# Designing an antibody Fv against SdhE

The target was the FAD assembly factor SdhE from an unclassified Candidatus Pelagibacter.

Target sequence: MNEISILKKKIIYIAQHRGIKEMDILLSEFVKKYLDELTSIELNDLYEFLQHNDNNIFDWYNNKISLPSNSITSRLKNFKI

Starting heavy (HC) and light (LC) variable domains, each numbered sequentially: VH: EVQLQQSGAELVKPGASVKLSCTASGFSLDGYYVHWVKQRPEKGLEWIGRIHMERKSTKYDPKFQDKATITADTSSNTAYLQLSSLTSEDTAVYYCAGQKDDRKQYWGQGTTLTVSS VL: DIQMTQSPASLSASVGETVTITCRASGNIFSLLAWYQQKQGKSPQLLVYNANNLKDGVPSRFSGSGSGTQYSLKINSLQPEDFGSYYCQHFFGYPLTFGGGTKLEIK

Modelled complex:
Amino acid sequence: MNEISILKKKIIYIAQHRGIKEMDILLSEFVKKYLDELTSIELNDLYEFLQHNDNNIFDWYNNKISLPSNSITSRLKNFKI
Amino acid sequence: EVQLQQSGAELVKPGASVKLSCTASGFSLDGYYVHWVKQRPEKGLEWIGRIHMERKSTKYDPKFQDKATITADTSSNTAYLQLSSLTSEDTAVYYCAGQKDDRKQYWGQGTTLTVSS
Amino acid sequence: DIQMTQSPASLSASVGETVTITCRASGNIFSLLAWYQQKQGKSPQLLVYNANNLKDGVPSRFSGSGSGTQYSLKINSLQPEDFGSYYCQHFFGYPLTFGGGTKLEIK
Repeated sequence: MNEISILKKKIIYIAQHRGIKEMDILLSEFVKKYLDELTSIELNDLYEFLQHNDNNIFDWYNNKISLPSNSITSRLKNFKI
Repeated sequence: EVQLQQSGAELVKPGASVKLSCTASGFSLDGYYVHWVKQRPEKGLEWIGRIHMERKSTKYDPKFQDKATITADTSSNTAYLQLSSLTSEDTAVYYCAGQKDDRKQYWGQGTTLTVSS
Repeated sequence: DIQMTQSPASLSASVGETVTITCRASGNIFSLLAWYQQKQGKSPQLLVYNANNLKDGVPSRFSGSGSGTQYSLKINSLQPEDFGSYYCQHFFGYPLTFGGGTKLEIK
């Protein structure tokens, strides 16, 4: 297993194991669709974003709060299943 | 011809500010990251920060957080590096590098900044 | 923050020799590492991305290897145009720091 695959598996695991079902579904589907086309910078930025807690990501997605933007946040904000 | 063209050499006094530019010709910076890199002979290459040209998101090395401001103007296909409160430690060559993906990078020719009394 | 320790800082070699330059990261960077060549008076140029992928147009005598925290750039059968400075840079975790550099000089 190469090192980038290990990072991708960590990202998949973190996305799939959220404490809010809506975030579990949203983040899992986003990762399923886009993970393999992401650049190194985008992989890094996605990993960083996923460190936010579930309530913050949920509220951010629903326009209740702001979070620091990065290369992945606009794509995730606009993602629909 | 595809290139990043950086602004000309600058000679400035301590305490001043300067704004360096990096303009793409022959291609669009839409979808690119532009990195800024400082080089002093004794310290090698130092990553200052980067901006995503379309999304305008920035990241900085904490060492440069209060020194550098990176901005972009998509209509002129140009990224900028502003350096404030200049000291002799800011004397260096500054490079911009455009990167769309892991495989392709374009580097500017560098801008020499000299901070002198 | 990930620190990159690059060695050696300088290296003298003859045309035709094989050299190896190393970078060690203070934490796992998952092969998100690039190698650059910088000739005197010129901008850096990408040689290798993601640890072991050679950029198109770079001679096959260059190769990158490593994983985890340990990475190497190997240059087989040195040519006159290979002399200059070499840098690694990681892309996992901000800041995206460079190694300290290796100056490769002709013996």

All structures and outcomes here came from a structural model and are plausible predictions, unconfirmed by experiment.

## CDR-H2 and CDR-L3

The first trial combined HC R55E with LC Y94F and ranked far higher than the starting design, becoming the incumbent. HC Arg55 had rested against the target's Ser71 and Ser74, whereas the shorter glutamate lay against Ser69 and hydrogen-bonded to Ser74. LC Phe94 gave up the tyrosine's hydrogen bond to target Asp45 and packed on Glu48. HC Tyr33 picked up a bond to Asp45, and HC Ser57 gained one to the target's Ser69 backbone. This trial alone could not divide the credit between the substitutions.

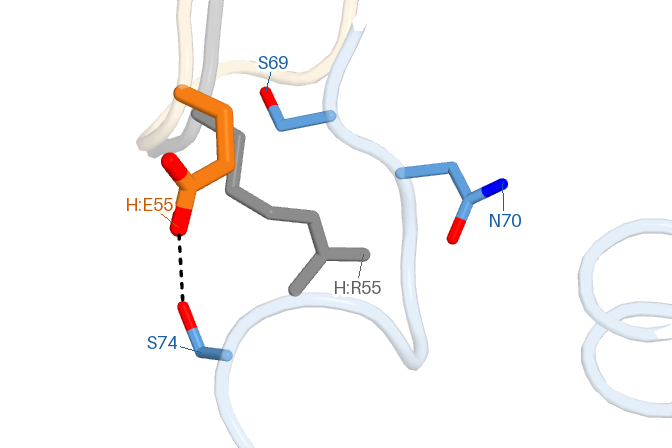
HC R55E near target Ser69, Asn70 and Ser74, with the old binder laid onto the new pose (old side chain gray, new orange, target blue). The close-ups each come from a single predicted structure, whose polar contacts are dashed; some don't hold up in repeat predictions, and the text doesn't count them.

HC H52Y ranked about level with the incumbent and was not kept. The histidine had only grazed target Asn70 and Ser71. Tyrosine's larger ring packed against both, but that extra contact brought no clear benefit.

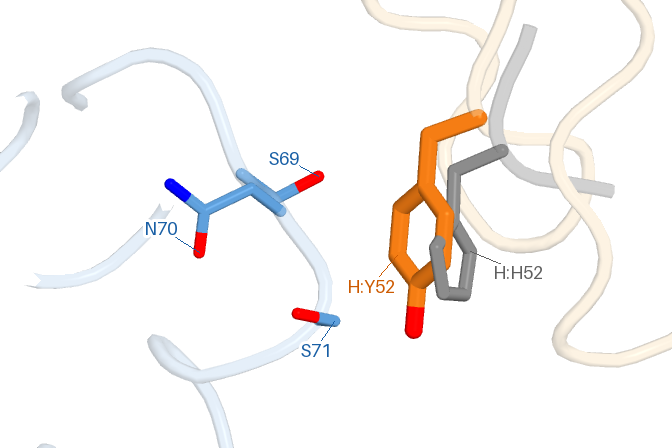
HC H52Y beside target Asn70 and Ser71.

The reversion LC F94Y came out behind in the prediction. Tyrosine recovered its hydrogen bond to target Asp45 but left Glu48, and the LC Phe91 backbone lost its bond to target Asn44. Phe94 therefore helped in this background, perhaps because a ring without a hydroxyl could settle against Glu48 while HC Tyr33 satisfied Asp45.

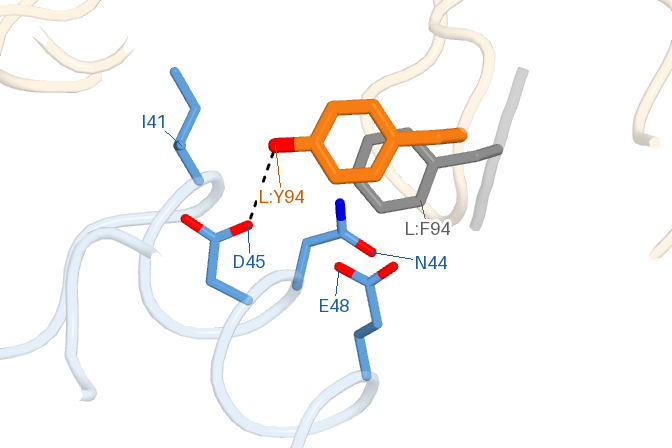
LC F94Y with target Ile41, Asn44, Asp45 and Glu48.

## CDR-L1, CDR-H2 and CDR-L3

LC L32Y made the design far less likely to bind, by the model. Leucine had nestled against the target's Ile4, Leu7 and Ser40. The variant could not be placed reliably, so its contacts were unknown, though tyrosine may have been too bulky for this largely nonpolar spot.

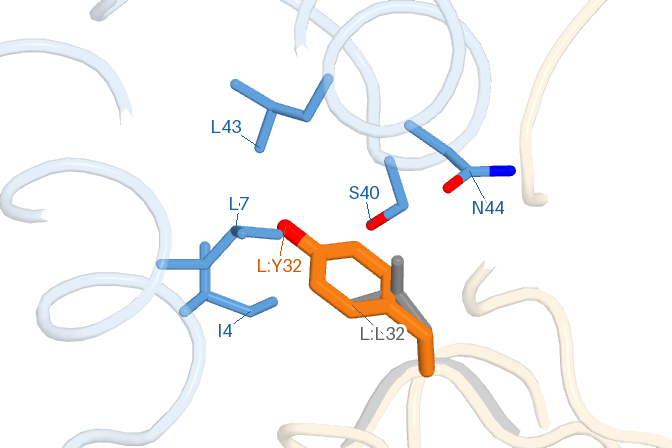
LC L32Y laid onto the earlier design's pose, with target Ile4, Leu7, Ser40, Leu43 and Asn44.

HC E54G left the ranking essentially unchanged, and the incumbent stayed. Neither glutamate nor glycine made lasting contact with the target, which suggested that this side chain mattered little to the interface.

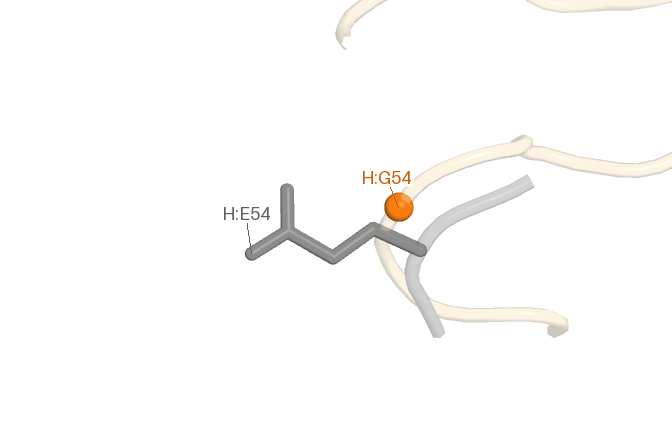
HC E54G, with no target residue near enough to be drawn.

With LC F92L, the design ranked far lower. Leucine still touched target Leu7 and Tyr47, as phenylalanine had, but LC Leu32 lost contact with target Ser40. A broad, flat ring probably filled the space between these hydrophobic side chains better than a smaller, branched group.

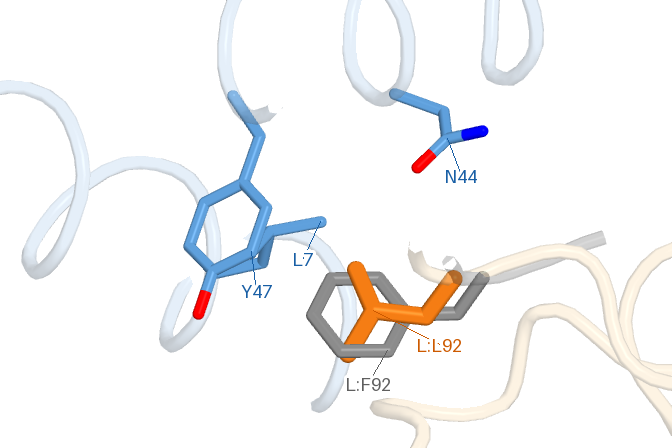
LC F92L with target Leu7, Asn44 and Tyr47.

HC S57R came out far behind in the prediction. Serine had hydrogen-bonded to the target's Ser69 backbone, while arginine lay across Ser69 and Asn70 and bonded to the Asn70 backbone instead. HC Tyr33 lost its hydrogen bonds to target Asp45 and the Ser71 backbone, along with its packing on Ser71. The long side chain seemed to unsettle its neighbor's fit.

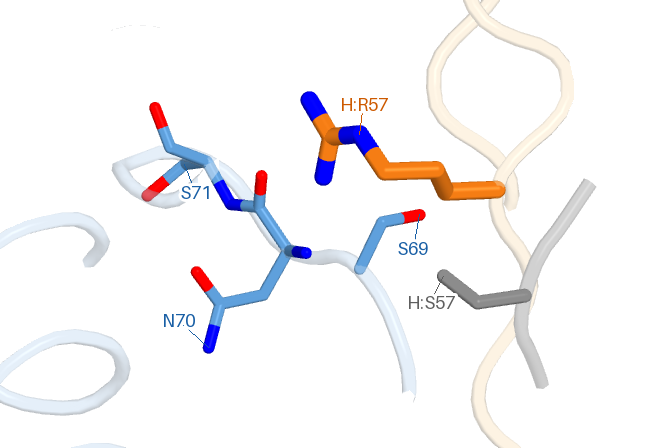
HC S57R beside target Ser69, Asn70 and Ser71.

LC F94V ranked far below the incumbent. Valine lost the packing on target Glu48 and found no lasting replacement. LC Leu32 also slipped off target Leu7, and the bond from the LC Phe91 backbone to target Asn44 disappeared, as it had with Tyr94. The position appeared to need phenylalanine's reach as well as its nonpolar character.

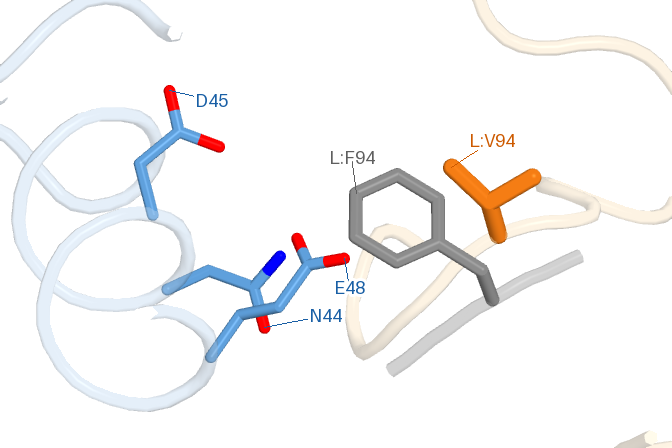
LC F94V with target Asn44, Asp45 and Glu48.

By the model, HC S57T was less likely to bind. Threonine preserved serine's hydrogen bond to the target's Ser69 backbone and added packing on that residue. The contacts did not explain the drop, although both Arg57 and Thr57 hinted at little room for anything larger than serine.

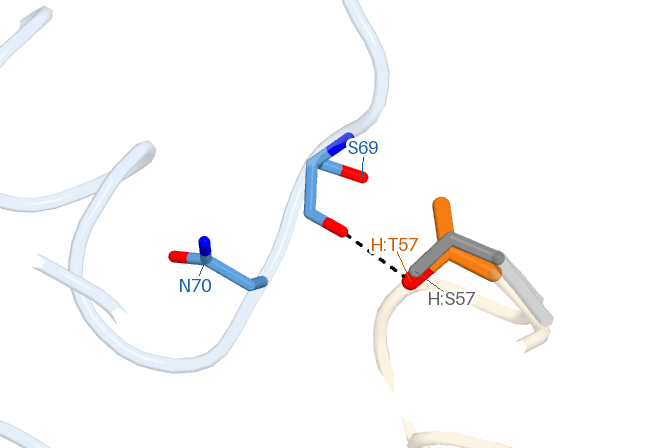
HC S57T beside target Ser69 and Asn70.

## CDR-H1 and CDR-H3

Together, HC Y33E and HC D102T ranked far lower. HC Tyr33 had spanned target Ile41, Asp45 and Ser71, hydrogen-bonding to Asp45 and the Ser71 backbone. Glutamate kept only the Ile41 packing and put a negative charge near Asp45. HC Asp102 had packed on target Thr39 and Ser40 and bonded to the Ser40 side chain and the backbone of Ser40 and Ile41, but threonine merely brushed those last two residues. Either substitution, or both, could have caused the fall.

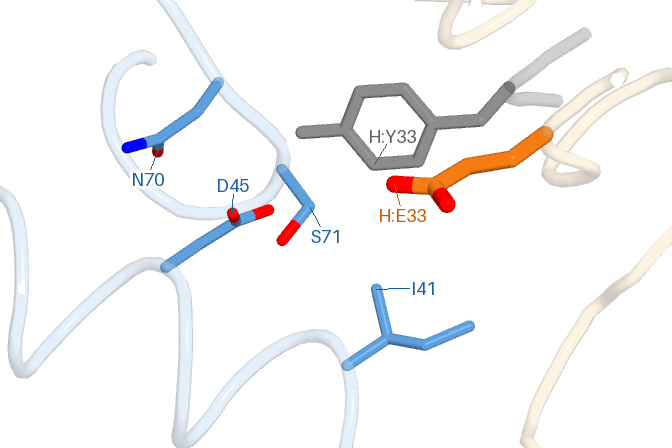
HC Y33E with target Ile41, Asp45, Asn70 and Ser71.

The pair HC Y33I and HC Q99F also finished far behind in the prediction. Isoleucine could not reproduce the tyrosine's hydrogen bonds and hardly reached target Ile41. HC Gln99 had packed on Ile41, yet phenylalanine only skimmed it. Nonpolar side chains did not guarantee better packing on this isoleucine, though the effects of the two substitutions could not be separated.

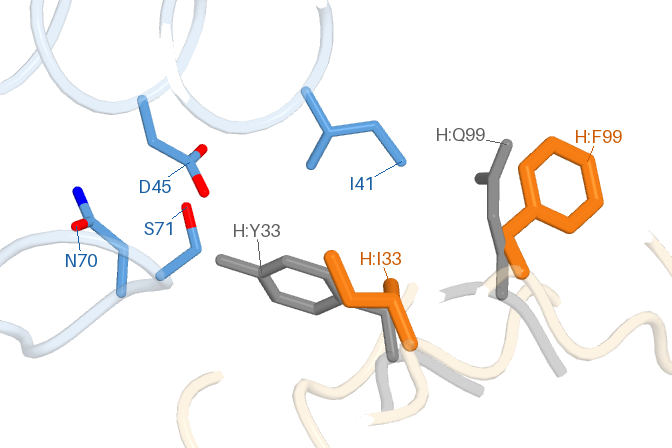
HC Y33I and HC Q99F with target Ile41, Asp45, Asn70 and Ser71.

## The light-chain loops

LC S31A ranked higher and became the incumbent. Serine and alanine both rested against target Glu3, so the contacts offered no explanation. Possibly the hydroxyl, which made no hydrogen bond to the target, had been costly to shield from water.

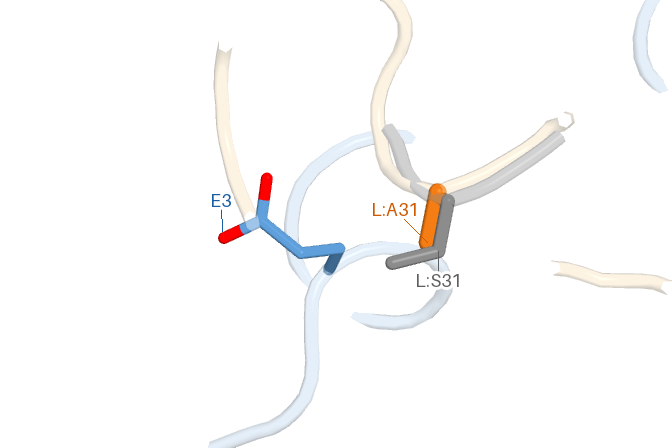
LC S31A beside target Glu3.

LC F92Y ranked lower than this new incumbent. Tyrosine retained the packing on target Leu7 and Tyr47 and added a hydrogen bond to Lys10. A bond to a flexible lysine may not have repaid the cost of bringing a hydroxyl into this hydrophobic patch. Taken with the Leu92 result, this pointed to a preference for a plain aromatic ring.

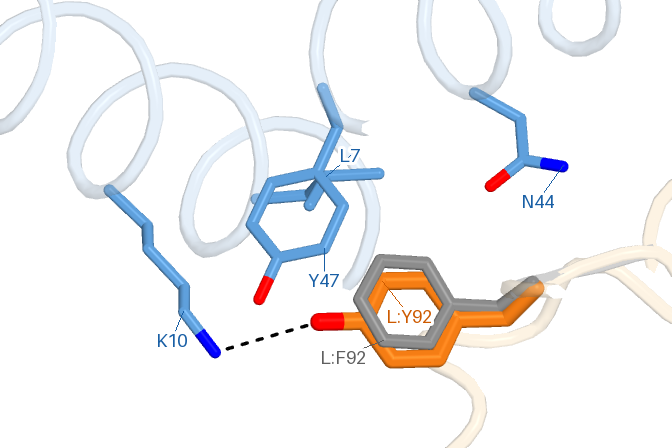
LC F92Y with target Leu7, Lys10, Asn44 and Tyr47.

## The heavy-chain loops

HC S57T, now tried alongside LC Ala31, again came out behind in the prediction. Here serine packed on target Ser69 and hydrogen-bonded to both its backbone and its side chain. Threonine kept the packing and the backbone bond but lacked the other bond, perhaps because its methyl group restricted how the hydroxyl could turn.

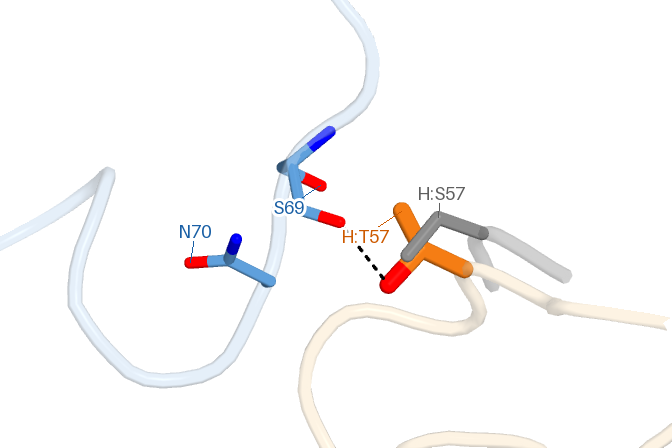
HC S57T in the LC Ala31 background, beside target Ser69 and Asn70.

HC D102E made the design more likely to bind, by the model, and was kept. Like aspartate, glutamate packed on target Thr39 and Ser40 and hydrogen-bonded to the Ser40 backbone and side chain, though it gave up the Ile41 backbone bond. HC Asp101 gained contact with target Thr39 and HC Tyr33 with Asp45, while LC Leu32 left Ser40. Carboxylates suit the exposed backbone NH groups at the start of a helix, and the extra carbon may have let the loop sit there more comfortably.

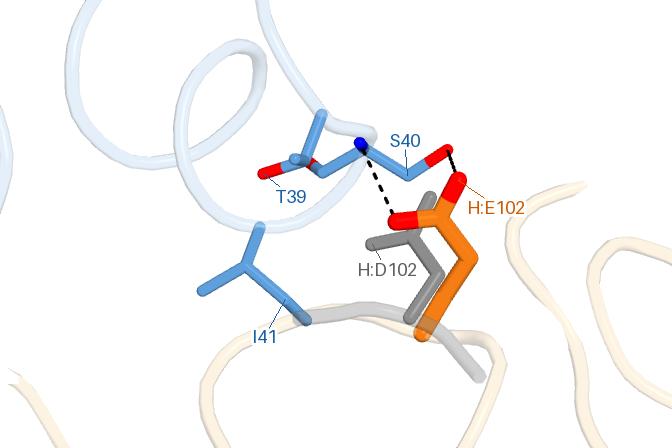
HC D102E with target Thr39, Ser40 and Ile41.

## What the predictions favor

The best design carried HC R55E, HC D102E, LC S31A and LC Y94F. It ranked far above the start, with a confidently modelled interface.

Final sequences: VH: EVQLQQSGAELVKPGASVKLSCTASGFSLDGYYVHWVKQRPEKGLEWIGRIHMEEKSTKYDPKFQDKATITADTSSNTAYLQLSSLTSEDTAVYYCAGQKDERKQYWGQGTTLTVSS VL: DIQMTQSPASLSASVGETVTITCRASGNIFALLAWYQQKQGKSPQLLVYNANNLKDGVPSRFSGSGSGTQYSLKINSLQPEDFGSYYCQHFFGFPLTFGGGTKLEIK

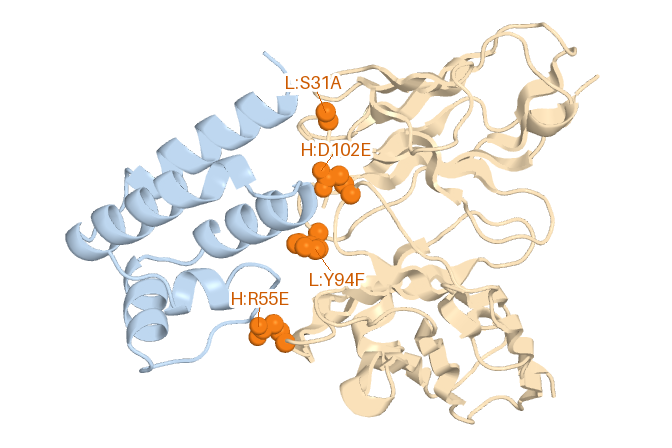
The final complex, with the target pale blue, the binder pale orange and side chains that differ from the start as orange spheres.

Against the target's first helix and Tyr47, the predictions favored closely fitted nonpolar side chains: alanine at LC 31, leucine at LC 32 and phenylalanine at LC 92, alongside the untested LC Phe30. Phenylalanine was also preferred at LC 94, against target Glu48.

The polar surface called for well-placed partners. HC Glu102 suited target Ser40, HC Tyr33 linked Asp45 to Ser71, and a small serine at HC 57 fitted Ser69. HC Glu55 bonded to target Ser74, though its contribution was never isolated. HC Arg50 and Lys59, both untested, formed salt bridges with target Asp45 and Glu48, respectively.

The predictions argued against extra bulk at LC 32 or HC 57, and against either shrinking the phenylalanines at LC 92 and 94 or adding hydroxyls to them. More tentatively, they discouraged replacing HC Tyr33, particularly with an acid facing the target's Asp45.